The target was PurR, the purine operon repressor from Clostridiaceae; the sequence used may cover only one domain of it.

Target sequence: METGKFRRSQRIAAMTSLLGNNPGRLFSLTEFSQQLDTPKSVLSEDISIVKETMKVLAIGEVQSVAGAKGGIRFIPGMSLHRQKEFLEKLAEELRQHHRILPGSYLYYSDLISLPAYVQPMAEILASYMKQSKPQYVVTVETKGIPLAFAVARILDKPFVVARRESLMTEGPTVSVNYVSGSGNGMQRMVLPRRAIEPGSRVVMVDDFMRGGGTAKGMQDLMKEFEAEVTDIGVLMASKSPETKRGGRYTTLLILENAEEETGKVDLYPNPELFQE

Starting sequence of the 94-residue minibinder: SDEEERRAVLEGMFEFIHRIVRLAYSIVRRPPSQEDVEDDMDYAIEEYARLVEAEGLDPKQAAGAREIKRRLLKELIRLARAKGYEVDESVLDQ

The site on PurR centred on a nonpolar patch formed by Leu101, Pro102 and Tyr107, bordered by polar residues including His98, Ser109 and Lys143. The binder met it with its first two helices. No binding was measured for this work, and every structure and outcome is a computed prediction. Each step applied one or more swaps to the parent sequence, meaning the best design up to that point.

## Step 1: Glu38

Binder glutamate 38, which lay in helix 2 against target Lys143, was changed to serine. The variant was predicted to bind better and became the parent sequence. Ser38 still touched Lys143 and added a hydrogen bond to target Ser109, so a short hydroxyl side chain may have fitted this spot more easily. Other contacts shifted too: binder Gln34 gained a hydrogen bond to target Tyr108, while binder Arg7 lost its salt bridge to target Glu93.

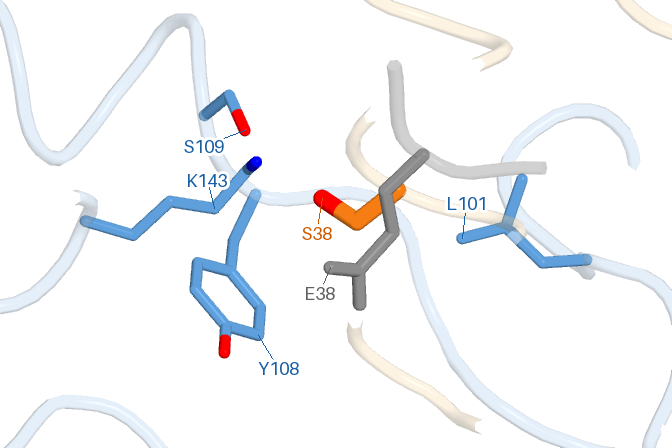
Glutamate 38 (gray) to serine (orange), with target Leu101, Tyr108, Ser109 and Lys143 in blue. Throughout, dashed lines are the polar contacts of just the one model drawn; the discussion ignores those that don't recur across predictions.

## Step 2: Ser33

In the binder loop before helix 2, serine 33 was swapped to proline. The serine had only brushed target Tyr105, Ser182 and Gly183. This variant came out far behind in the prediction and could not be placed reliably on PurR. Proline restricts the backbone and may have distorted the entry into the helix.

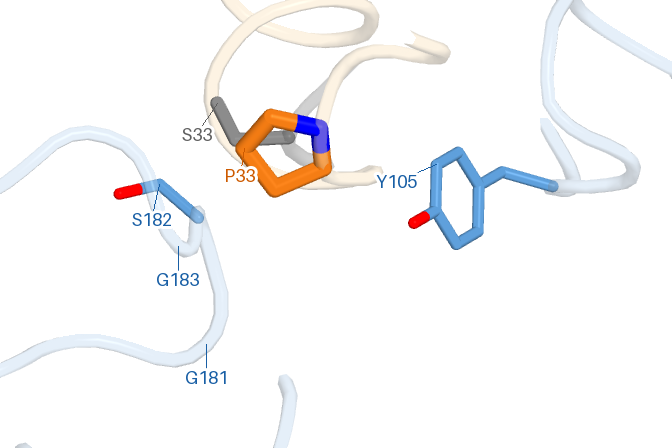
Serine 33 to proline, with target Tyr105, Ser182 and Gly183.

## Step 3: Tyr25

This step changed tyrosine 25 to valine, where binder helix 1 rested on target Pro102. Predicted binding was weaker, and the tyrosine stayed. Val25 still reached Pro102, but binder Val21 and Pro32 lost touch with it, suggesting that the broad ring had helped seat its neighbours.

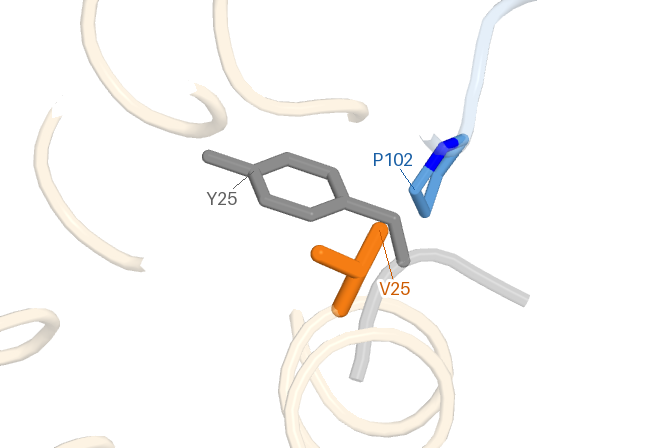
Tyrosine 25 to valine, with target Pro102.

## Step 4: Val37

Binder valine 37, nestled against target Leu101 and Pro102 from helix 2, was swapped to tyrosine. The design was predicted to bind worse and was dropped. No dependable model of the complex emerged; the ring was perhaps too large for the space.

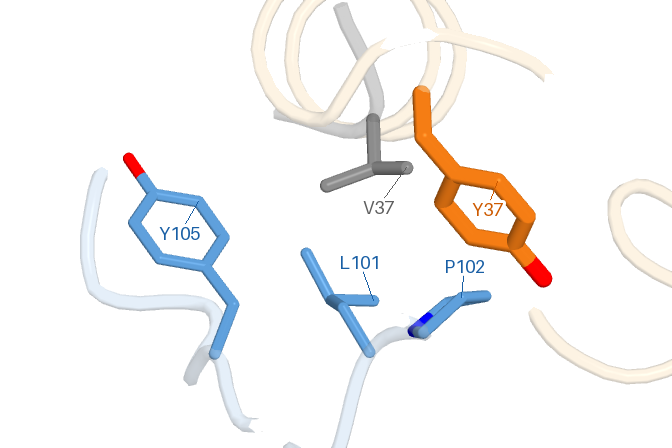
Valine 37 to tyrosine, with target Leu101, Pro102 and Tyr105.

## Step 5: His18

In binder helix 1, histidine 18 was changed to valine. It had hydrogen-bonded to the backbone of target His98 and touched His98, Arg99, Leu101 and Tyr107. The variant was predicted to bind far more tightly and became the parent sequence. Val18 touched only target His98, so the contacts alone did not explain the gain. A compact nonpolar side chain may have avoided the cost of burying a bulkier polar one.

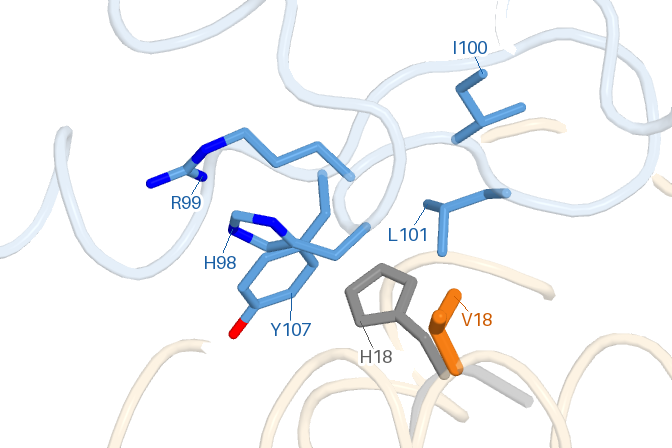
Histidine 18 to valine, with target His98, Arg99, Leu101 and Tyr107.

## Step 6: Asp42

The swap was aspartate 42 to histidine in binder helix 2. The aspartate had hydrogen-bonded to target Tyr107 and Ser109 and formed a salt bridge with Lys143. Predicted binding was far worse, and Asp42 was retained. The variant had no well-defined position on PurR, probably because a largely neutral ring could not replace a carboxylate serving both hydroxyls and a positive charge.

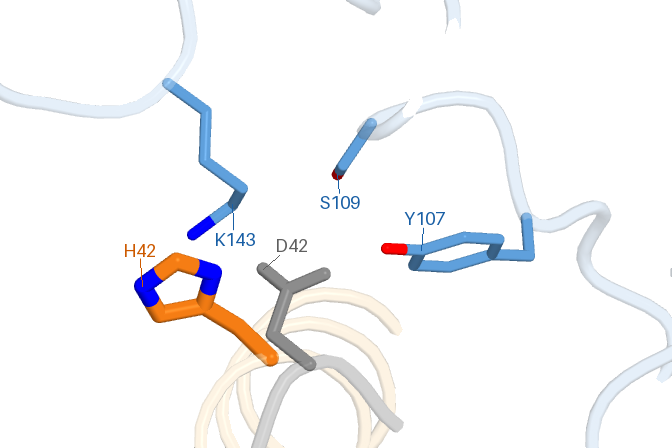
Aspartate 42 to histidine, with target Tyr107, Ser109 and Lys143.

## Step 7: Glu35

Glutamate 35 in binder helix 2, the salt-bridge partner of target Arg164, was changed to glutamine. The design came out behind in the prediction and was set aside. Gln35 only grazed Arg164, suggesting that the swap gave up a charge attraction with nothing in return.

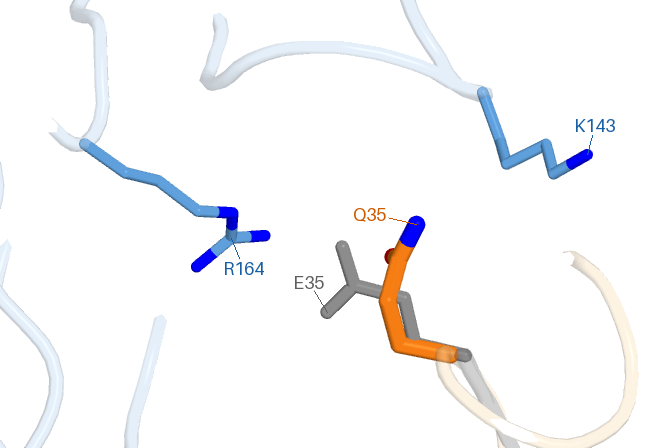
Glutamate 35 to glutamine, with target Lys143 and Arg164.

## Step 8: Phe14 and Glu35

Two binder swaps came together: phenylalanine 14 to arginine and glutamate 35 to serine. Phe14, in helix 1, had leaned on target His98, and Glu35 had paired with target Arg164. The combination came out ahead in the prediction, and both swaps entered the parent sequence.

Arg14 hydrogen-bonded to target His98 and formed a salt bridge with Asp110, though it also lay against the positively charged Arg99. Ser35 made no lasting contact, and binder Ser38 lost its bond to target Ser109. The arginine's new bonds may have outweighed those losses, but neither swap was tested alone.

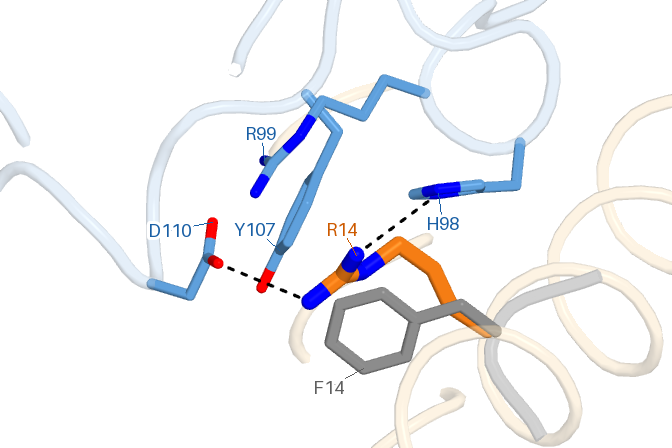
Phenylalanine 14 to arginine, with target His98, Arg99, Tyr107 and Asp110.

## Step 9: Gln34

At the start of binder helix 2, glutamine 34 was swapped to phenylalanine. It had touched target Tyr105 and Phe208 and hydrogen-bonded to Tyr108. The variant was predicted to bind far more weakly and was not kept. Phe34 lay against Tyr105 and Tyr108, with its backbone bonded to Tyr105, but this apparently did not make up for the glutamine's hydrogen bond and its contact with Phe208.

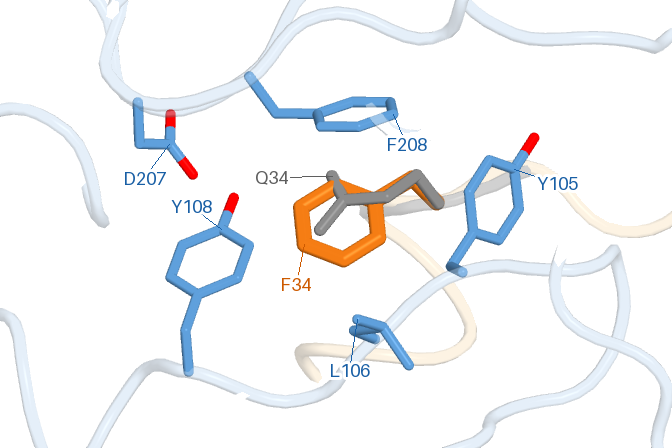
Glutamine 34 to phenylalanine, with target Tyr105, Tyr108 and Phe208.

## Step 10: Arg14

Binder arginine 14, bonded to target His98 and Asp110, was changed to leucine. The prediction put this design far behind the parent sequence. Leu14 still touched His98 but could form neither the hydrogen bond nor the salt bridge, which suggested that these polar interactions mattered more than nonpolar contact here.

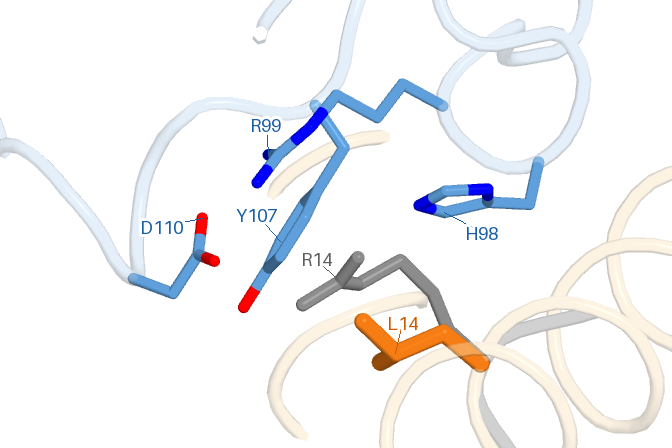
Arginine 14 to leucine, with target His98, Arg99 and Asp110.

## Step 11: Glu11

This step changed glutamate 11 to leucine in binder helix 1. The glutamate had rested on target His98, near the like charge of target Glu93. The variant was predicted to bind worse, so Glu11 remained. Leu11 kept the His98 contact, but binder Gln34 and Ser38 lost their hydrogen bonds to target Tyr108 and Lys143, respectively. Any relief from repulsion may have been offset by a shift across the interface.

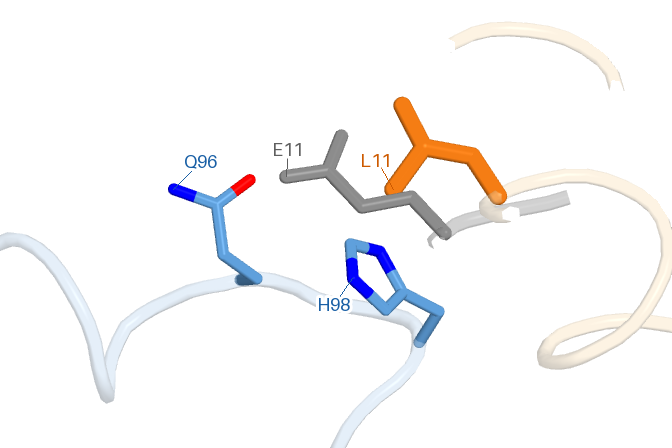
Glutamate 11 to leucine, with target Gln96 and His98.

## Step 12: Val18 and Arg22

Binder helix 1 received two swaps, valine 18 to glutamine and arginine 22 to tyrosine. Val18 had touched target His98, while Arg22 had hydrogen-bonded to the backbone of target His97 and Ile100 and lain against Pro102 and Glu260. Predicted binding was far weaker, and both swaps were discarded. The complex could not be modelled with confidence. A polar group at 18, loss of the arginine's bonds, or both could have been responsible.

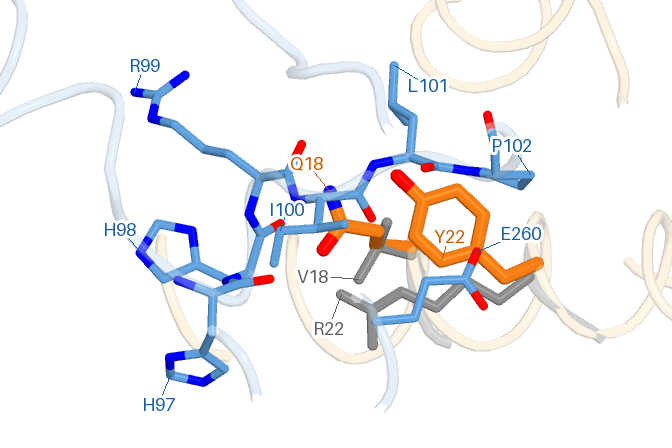
Valine 18 to glutamine and arginine 22 to tyrosine, overlaid on the parent's pose, with target His97, His98, Ile100, Pro102 and Glu260.

## Step 13: Val37

Binder valine 37, still against target Leu101 and Pro102, was changed to lysine. The design was predicted to bind far worse and found no reliable placement. Like tyrosine, lysine was probably too large, and it would also have brought a charge onto a nonpolar surface.

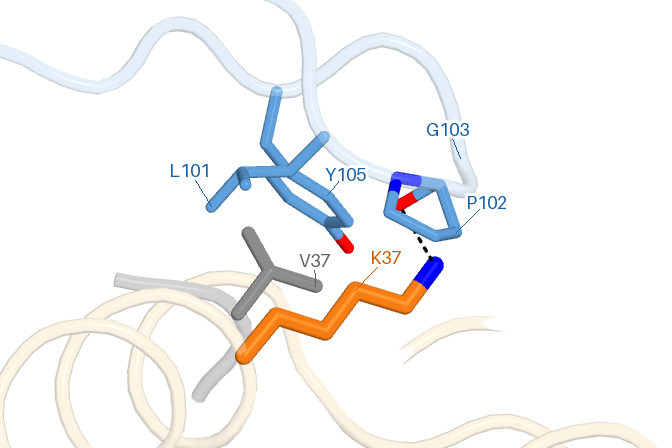
Valine 37 to lysine, with target Leu101, Pro102, Gly103 and Tyr105.

## Step 14: Glu15

Glutamate 15, hydrogen-bonded to target His97 from binder helix 1, was swapped to arginine. This came out far behind in the prediction, and the glutamate stayed. Arg15 lost His97 and only skimmed target His98. Its greater length and reversed charge may both have been poor matches for that histidine.

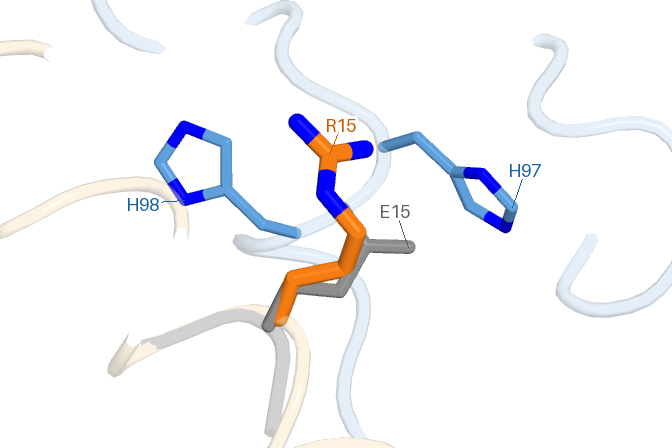
Glutamate 15 to arginine, with target His97 and His98.

## Step 15: Tyr85

Tyrosine 85, in a binder loop with no persistent target contact, was changed to glutamine. The variant was predicted to bind far more weakly and was dropped. Gln85 did not engage PurR either, so direct contacts offered no explanation. Binder Glu15, Val18 and Arg22 lost contacts with target His97 or His98, hinting that the tyrosine had supported the binder's own fold.

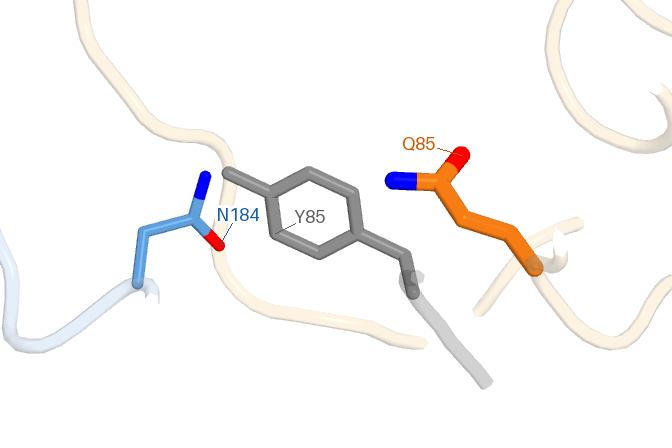
Tyrosine 85 to glutamine, with target Asn184.

## Step 16: Gln34

Binder glutamine 34, set among target Tyr105, Tyr108 and Phe208, was swapped to arginine. Predicted binding was far worse, leaving the parent sequence unchanged. No trustworthy bound arrangement was found. Taken with the phenylalanine result, this suggested a space suited to a neutral, polar side chain of moderate size.

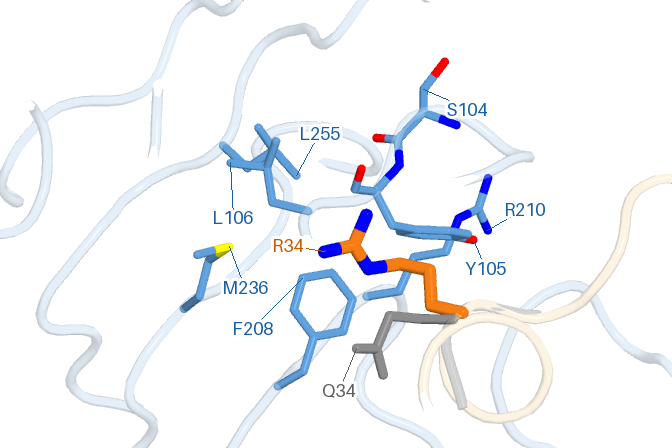
Glutamine 34 to arginine, overlaid on the parent's pose, with target Tyr105, Leu106, Phe208 and Arg210.

## The resulting design

The best design came from step 8 and was predicted to bind far better than the starting one, with a confidently modelled interface. It carried phenylalanine 14 to arginine, histidine 18 to valine, glutamate 35 to serine and glutamate 38 to serine.

Final sequence: SDEEERRAVLEGMREFIVRIVRLAYSIVRRPPSQSDVSDDMDYAIEEYARLVEAEGLDPKQAAGAREIKRRLLKELIRLARAKGYEVDESVLDQ

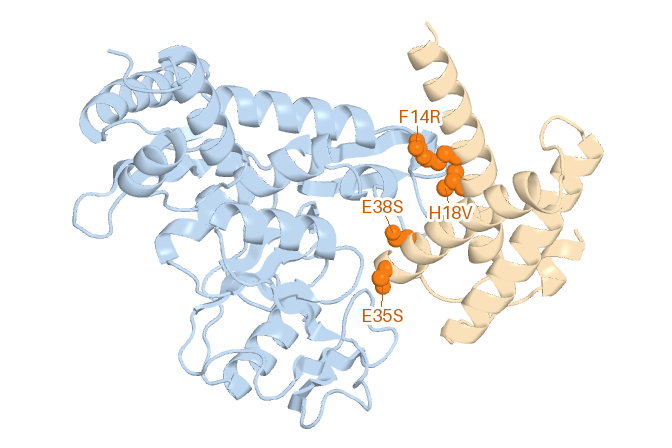
The final complex, with PurR in pale blue, the binder in pale orange and the changed side chains as orange spheres.

Along binder helix 1, the predictions favored polar partners for the target stretch from His97 to Ile100: Arg14 reaching target His98 and Asp110, Glu15 bonding to His97, and Arg22 bonding to the backbone, although Arg22 was never changed alone. Beside them, they preferred a compact valine at 18, glutamate at 11 and the ring of Tyr25 over target Pro102.

Along helix 2, they favored a neutral amide at 34, a small nonpolar side chain at 37, serine at 38 and a carboxylate at 42 facing target Tyr107, Ser109 and Lys143. Binder Met41 and Ile45 covered target Tyr107 but went untested. The predictions disfavored bulky or positive residues at 34 and 37, leucine at 14, charge reversal at 15, histidine at 42, proline at 33, and glutamine in place of Tyr85, even though that residue lay outside the interface.